Nanobody mutants against a Comamonas phage tail assembly protein

Target: MSNKTVENNDNSKSVTLDTPLTLPSGTVITTVIVRKPSAGALRGLALSDLLRLQTDAIQTILPRVTEPMIVKQEVQNLDPADLVQLGTAVSSFLLPKADRADFQSE

Starting nanobody (both chains numbered sequentially): QVQLVESGGGLVQAGGSLRLSCAASGSISSIDFVGWYRQAPGKERELVAAIMMYIDRTYYADSVKGRFTISRDNAKNTVYLQMNSLKPEDTAVYYCAAELILSTDTYWGQGTQVTVSS

Here is the predicted structure of the unmutated complex.
Amino acid sequence: MSNKTVENNDNSKSVTLDTPLTLPSGTVITTVIVRKPSAGALRGLALSDLLRLQTDAIQTILPRVTEPMIVKQEVQNLDPADLVQLGTAVSSFLLPKADRADFQSE
Amino acid sequence: QVQLVESGGGLVQAGGSLRLSCAASGSISSIDFVGWYRQAPGKERELVAAIMMYIDRTYYADSVKGRFTISRDNAKNTVYLQMNSLKPEDTAVYYCAAELILSTDTYWGQGTQVTVSS
């Protein structure tokens, strides 16, 4: 089946980094898929910390929900704007559907 | 505090296999992530494989996909790296590392040498 729903579905968001991340292997990451956190992905984290983009909470959750996986040591190498961009993508899944655009979708 | 003890390294011929073990003790409930890193002479330490302790996720570097398998035995608090089809370029010191929930601390093992001869 075609990929017509890959970037706009309720379970993931595609994020293009402002500053591509170069791994020690030489691999360059330019696009990161952020997946909707499962209950397991939220373990040990306060939702309020994620919603306010607390750095330690974002650094903990990103390896759990990013594809390719960005491990915590590599999160430290992200441009701060990209850390915010990825954190915002995570927190967007925490908003109730009714609080976002419910009047447009039902 | 977390302590990590690696074992299973050694000398092996190309095409052979080794299984590395990383036994964790101490405050193990705070561990979120266990990774196997390697460092070859003259190179930076690189992440080879990783496993999450509370969610079903693993990571593999492209250079080892299909050849290496990471697994865990929660009853023994041990993470394994099964290394198959070994190549001379896999020669390195292999380190186990644990990353904690809501912390910048990383706990490292002492490292175990893996040498793959041609």

The structures and binding outcomes here all come from computation, not measurement.

1. Q: Is the Tyr54Leu, Arg57Tyr, Thr58Arg, Leu102Phe mutant expected to keep, gain or lose binding relative to the starting template?

A: It is likely to lose a great deal, and is set aside. No reliable binding arrangement emerges. In the template, CDR2's Arg57 pairs with target Glu67 and hydrogen-bonds to the target backbone at Pro63, Arg64 and Thr66. Tyrosine lacks that charge, but blame cannot be apportioned among simultaneous mutations.

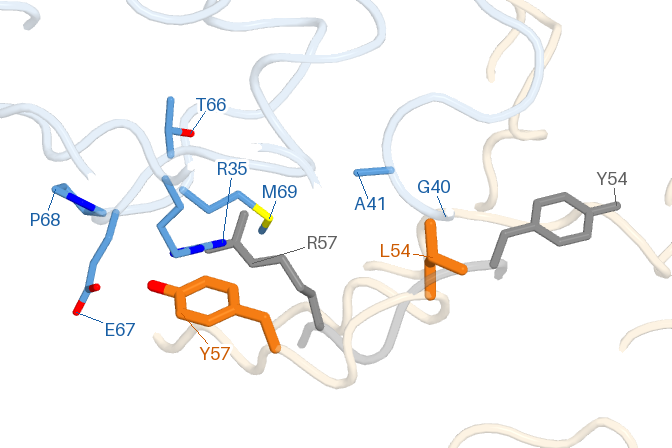
Arg57Tyr and Tyr54Leu near target Gly40, Thr66 and Glu67, with old side chains gray, new ones orange and target residues blue. The close-ups each come from a single predicted structure, whose polar contacts are dashed; the discussion ignores those that don't recur across predictions.

2. Q: What happens to affinity when Ile55Val is introduced?

A: Predicted affinity holds steady, so the template stays. In CDR2, isoleucine rests against target Gly40. The shorter valine also meets target Ala41 and Arg64, without evident benefit.

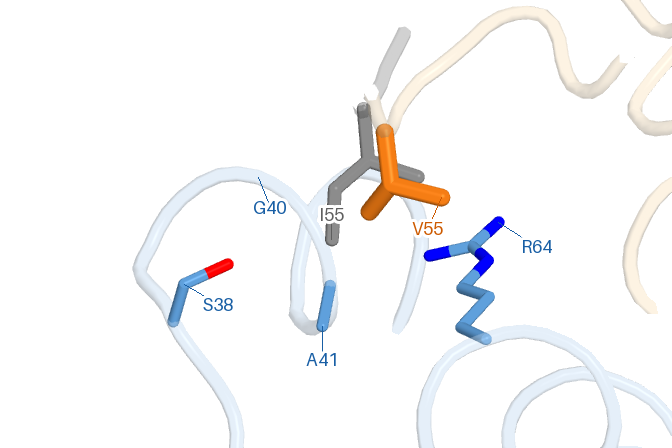
Ile55Val beside target Gly40, Ala41 and Arg64.

3. Q: What are Asp32Tyr and Arg57Tyr likely to do to binding?

A: They likely diminish it sharply and are discarded. The mutant finds no convincing placement. CDR1's Asp32 forms a salt bridge with target Arg64, as Arg57 does with target Glu67, and neutral tyrosines can replace neither.

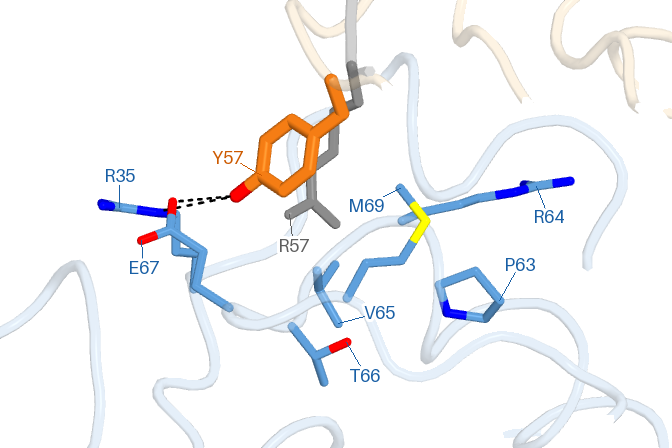
Arg57Tyr near target Arg64, Thr66 and Glu67.

4. Q: Should Glu99Asn keep, gain or lose binding?

A: It is likely to keep it, leaving the template unchanged. This CDR3 position trades contact with target Lys72 for a hydrogen bond to target Gln73, apparently an even exchange.

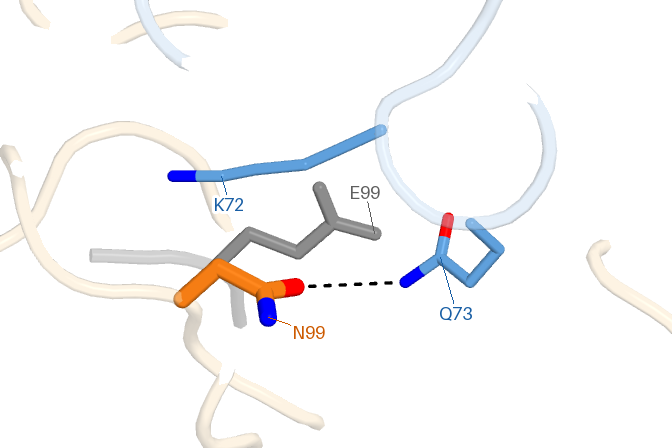
Glu99Asn beside target Lys72 and Gln73.

5. Q: How does affinity respond to Ile55Thr, Glu99Asn, Leu102Tyr and Thr104Ser together?

A: Predicted affinity rises, and this mutant becomes the template. In CDR3, Tyr102 retains leucine's contacts with target Leu45, Asp56 and Ala57 and its backbone bond to target Thr60, while adding hydrogen bonds to target Asp49 and the Ala46 backbone. Binder Asn99 engages target Lys72 and Gln73, Ser104's backbone bonds to target Gln76, and Thr55 shifts to target Ala41. This mutant alone cannot assign credit.

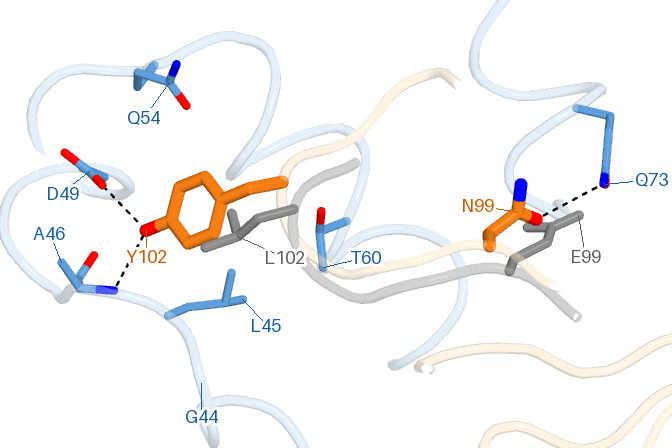
Leu102Tyr and Glu99Asn with target Ala46, Asp49, Thr60 and Gln73.

6. Q: What is Tyr102Leu likely to do to binding?

A: It likely diminishes it, so Tyr102 stays. Leucine preserves most of the packing but has no hydroxyl, and the bonds to target Ala46 and Asp49 vanish. This reversal suggests that tyrosine contributed to the preceding gain.

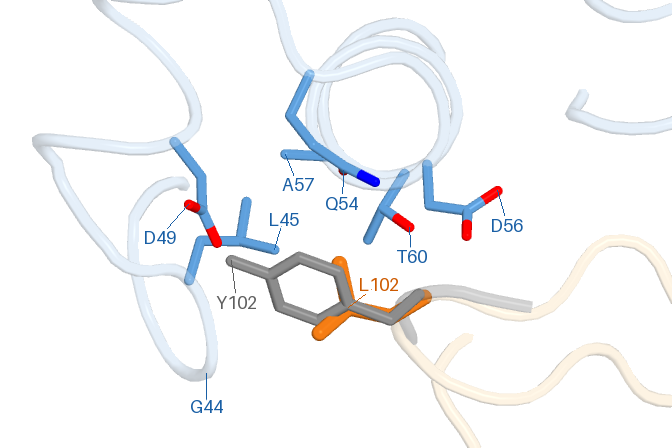
Tyr102Leu near target Leu45, Asp49 and Asp56.

7. Q: Is binding expected to be kept, gained or lost with Asp32Trp, Arg57Tyr, Thr58Met and Tyr102Val?

A: A heavy loss is likely, and the template stands. No dependable complex is predicted. The mutations remove the binder's charged partners for target Arg64 and Glu67, along with the ring and hydroxyl at 102, so several causes are plausible.

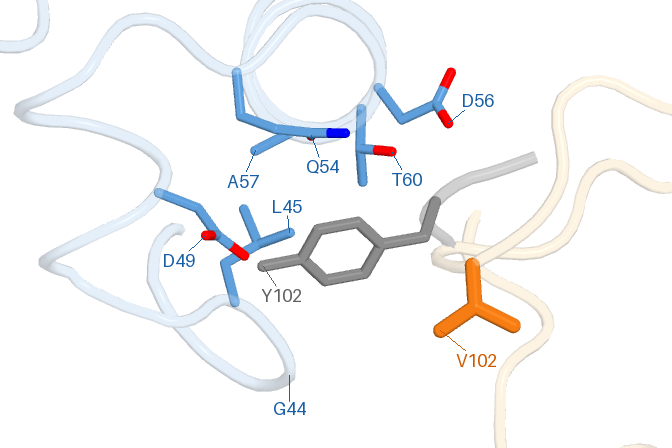
Tyr102Val, laid onto the template's pose, near target Leu45, Asp49 and Thr60.

8. Q: What happens to affinity with Tyr102Gly?

A: Predicted affinity falls steeply, and tyrosine is retained. Glycine only grazes target Thr60, and binder Leu100 loses its backbone bond to target Lys72. The large side chain probably both fills this site and steadies CDR3.

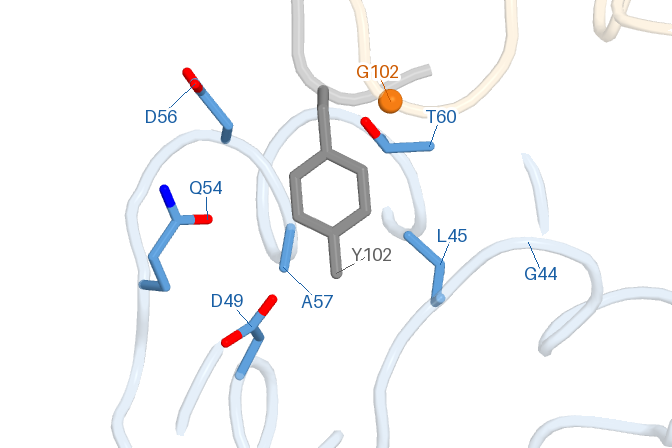
Tyr102Gly near target Leu45, Asp49 and Thr60.

9. Q: What are Asn99Asp and Tyr102Gly likely to do to binding?

A: They likely diminish it greatly and are dropped. Asp99 still touches target Lys72 but loses the bond to target Gln73. Glycine again vacates tyrosine's site, which was enough for a large predicted loss alone, so aspartate's own effect is unclear.

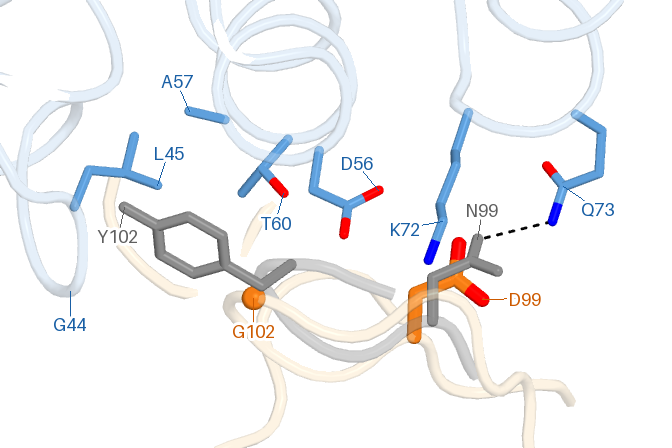
Tyr102Gly and Asn99Asp with target Leu45, Thr60, Lys72 and Gln73.

10. Q: Would the Thr55Lys, Leu100Phe mutant keep, gain or lose binding?

A: It is likely to lose much of it, and is rejected. Lys55 gives up threonine's contact with target Ala41 and finds no stable partner, while Phe100 preserves the backbone bond to target Lys72. Lysine may be unwelcome near target Arg43 and Arg64, but the contacts do not fully explain so large a drop.

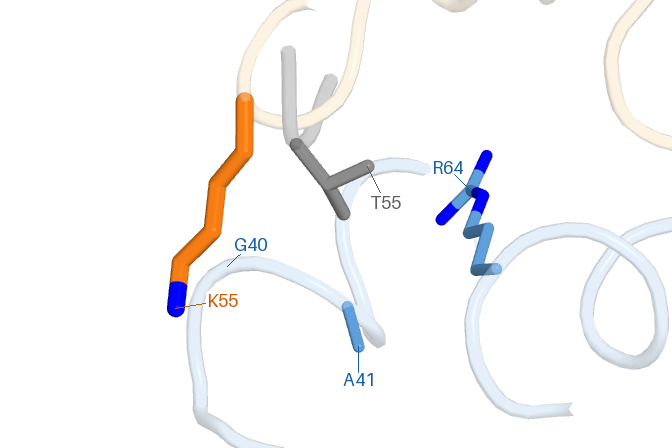
Thr55Lys near target Gly40, Ala41 and Arg64.

11. Q: What happens to affinity when Tyr54Met and Tyr102Ala are introduced?

A: Predicted affinity plunges, so the template remains. Met54 keeps contact with target Arg43 but not Arg64. Ala102 makes no lasting contact, and neighbouring CDR3 residues let go of target Lys72 and Thr60. The resemblance to glycine points to position 102, though methionine may contribute.

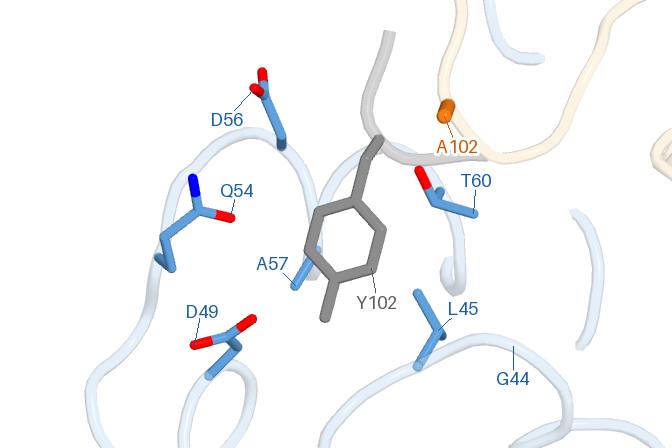
Tyr102Ala near target Leu45, Asp49 and Ala57.

12. Q: What is Met52Ile likely to do to binding?

A: It likely enhances it, giving a new template. This CDR2 side chain moves from target Pro63 and Met69 to Arg64, and binder Phe33 gains contact with target Lys72. Branched isoleucine is less flexible than methionine and may seat more firmly.

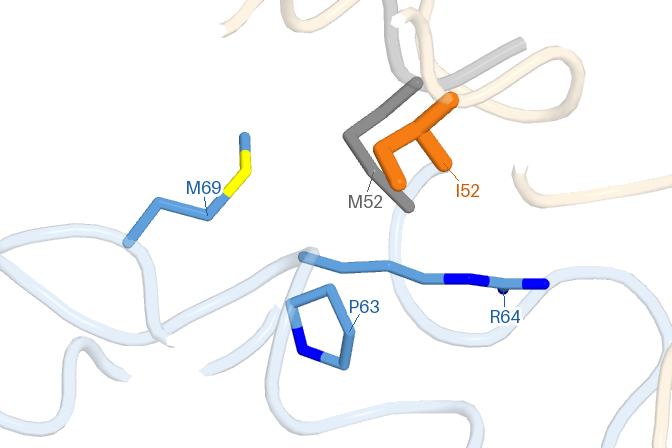
Met52Ile among target Pro63, Arg64 and Met69.

13. Q: With Ile52 in place, is Tyr102Leu expected to keep, gain or lose binding?

A: It is likely to lose binding, so Tyr102 stays. The bonds to target Ala46 and Asp49 disappear again, as do the contacts newly made by binder Phe33 and Ile52. Tyrosine's advantage appears to hold in both backgrounds.

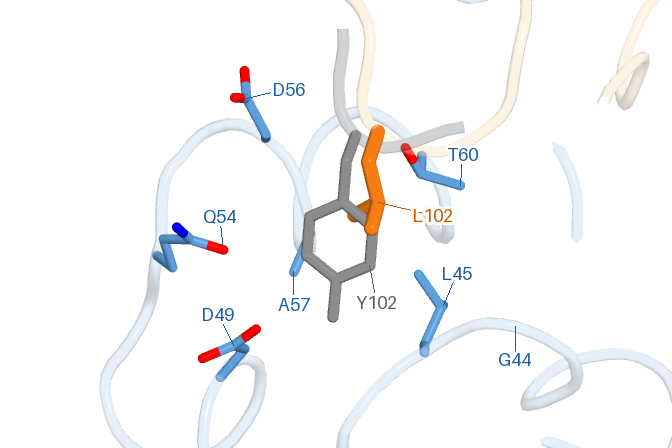
Tyr102Leu beside target Leu45, Asp49 and Thr60.

14. Q: What happens to affinity with Arg57Tyr alone?

A: Predicted affinity falls, and arginine is kept. Tyrosine hydrogen-bonds to target Arg35 and the Thr66 backbone, but forfeits the Glu67 salt bridge and the backbone bonds to Pro63 and Arg64. Arginine's charge and multiple donors seem better suited. This mutant still docks, so the accompanying mutations probably deepened the earlier losses involving Arg57Tyr.

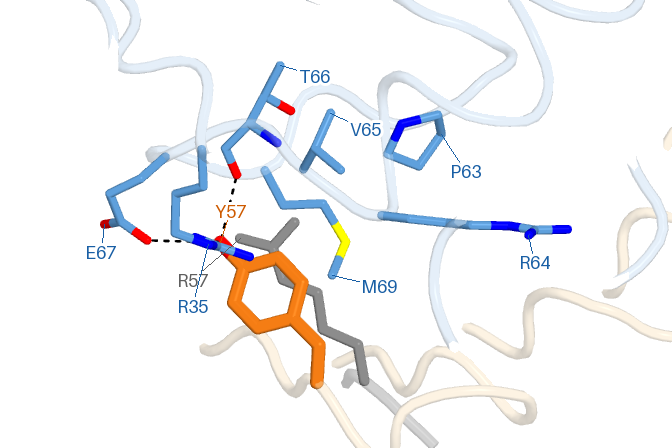
Arg57Tyr among target Arg35, Arg64, Thr66 and Glu67.

15. Q: What are Phe33Glu and Tyr54Pro likely to do to binding?

A: They likely enhance it, and both enter the template. In CDR1, Glu33 keeps phenylalanine's contacts with target Val71 and Lys72 and adds a hydrogen bond to the Lys72 backbone. Pro54 leaves target Arg43 but stays against Arg64. An acid may suit this basic neighbourhood, and proline may stiffen CDR2, but neither mutation is tested alone.

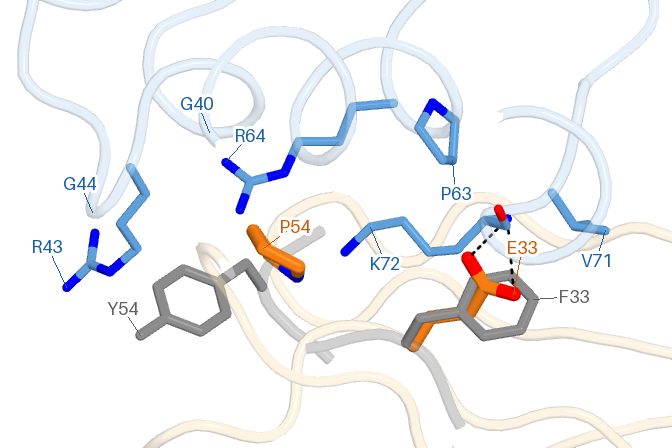
Phe33Glu and Tyr54Pro with target Arg43, Arg64, Val71 and Lys72.

16. Q: Should Ile52Phe with Tyr102Leu keep, gain or lose binding?

A: A large loss is likely, and neither is adopted. Leu102 again lacks tyrosine's side-chain bonds. Phe52 exchanges target Arg64 for Val71, and binder Glu33 loses its hold on target Val71 and Lys72. Leucine alone cost less in earlier templates, so the bulky ring may be crowding Glu33 out.

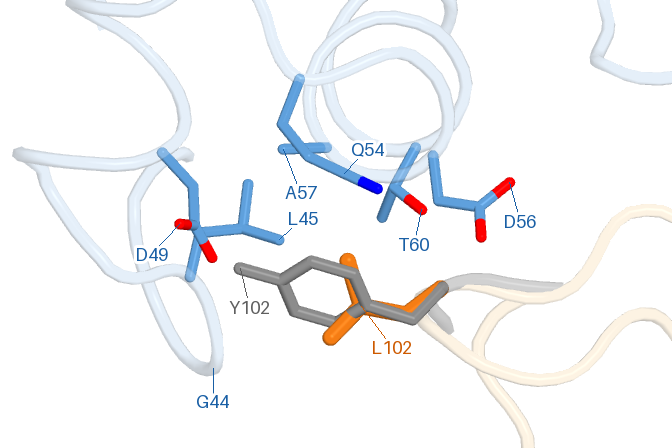
Tyr102Leu near target Leu45, Asp49 and Ala57.

17. Q: How does affinity respond to Glu33Tyr, Pro54His, Ile101Leu and Ser104Asn?

A: Predicted affinity falls sharply, so the template is unchanged. Tyr33 spreads onto target Pro63 and Met69, and His54 bonds to target Arg43. However, Leu101 leaves target Gly44 and Leu45, Asn104 loses the bond to target Gln76, and binder Arg57 no longer lies against target Arg64 and Met69. The new contacts apparently fail to compensate, with no single culprit identifiable.

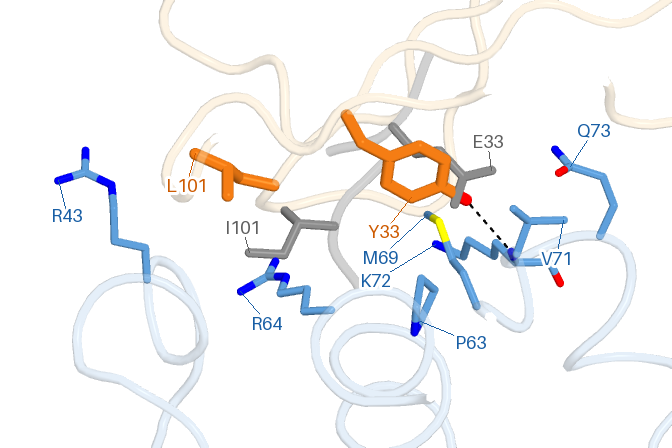
Glu33Tyr and Ile101Leu with target Arg43, Pro63, Met69 and Val71.

18. Q: What are Asp32Tyr, Glu33Arg, Ile52Gln and Ser104Thr likely to do to binding?

A: They likely diminish it severely and are not kept. No trustworthy arrangement is found. CDR1 loses its acids and gains a positive charge near target Arg64 and Lys72, while polar glutamine replaces hydrophobic Ile52. Repulsion and poorer packing are both plausible.

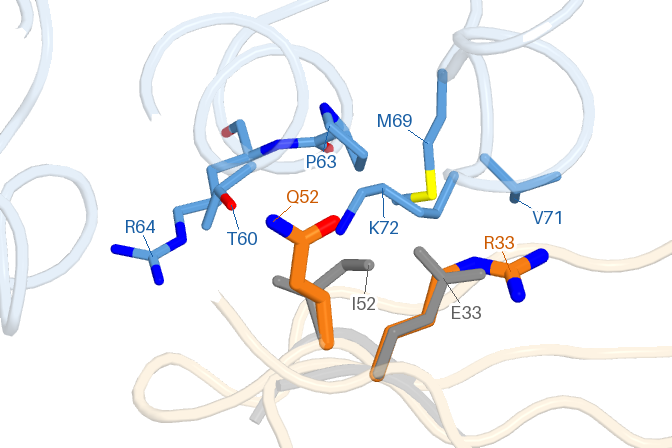
Glu33Arg and Ile52Gln, laid onto the template's pose, near target Arg64, Met69 and Lys72.

The best design is mutant 15, which carries Phe33Glu, Met52Ile, Tyr54Pro, Ile55Thr, Glu99Asn, Leu102Tyr and Thr104Ser. It is predicted to bind far better than the start, through a confidently modelled interface.

Final nanobody: QVQLVESGGGLVQAGGSLRLSCAASGSISSIDEVGWYRQAPGKERELVAAIIMPTDRTYYADSVKGRFTISRDNAKNTVYLQMNSLKPEDTAVYYCAANLIYSSDTYWGQGTQVTVSS

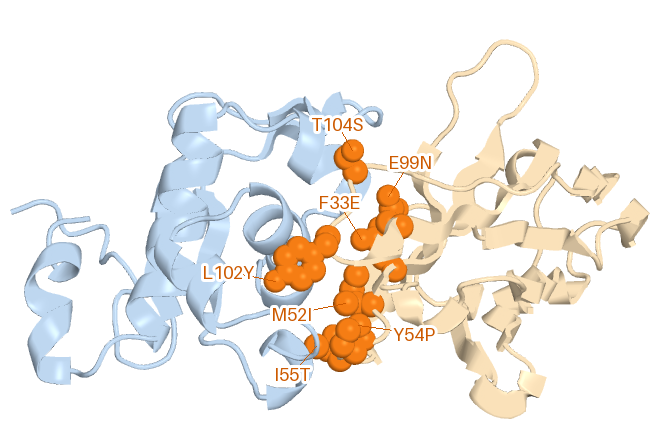
The final complex, with the target pale blue, the binder pale orange and side chains that differ from the start as orange spheres.

For this target, the predictions most clearly favor tyrosine at binder position 102, lying against target Leu45, Asp56 and Ala57 while bonding to Asp49 and the Ala46 backbone. They also favor arginine at 57, facing target Glu67 and the nearby backbone, and a compact hydrophobic isoleucine at 52, against target Pro63, Arg64 and Met69.

With support only from combined mutations, they favor acids at binder 32 and 33, near target Arg64 and Lys72, and proline at 54. CDR3 backbone bonds to target Thr60, Lys72 and Gln76 round out the modelled interface, while positions 55 and 99 tolerate modest changes.

The predictions argue against leucine and especially tiny residues at binder 102, and against tyrosine at 57. Less certainly, they discourage a bulky ring at 52 and positive charge at 33 or 55.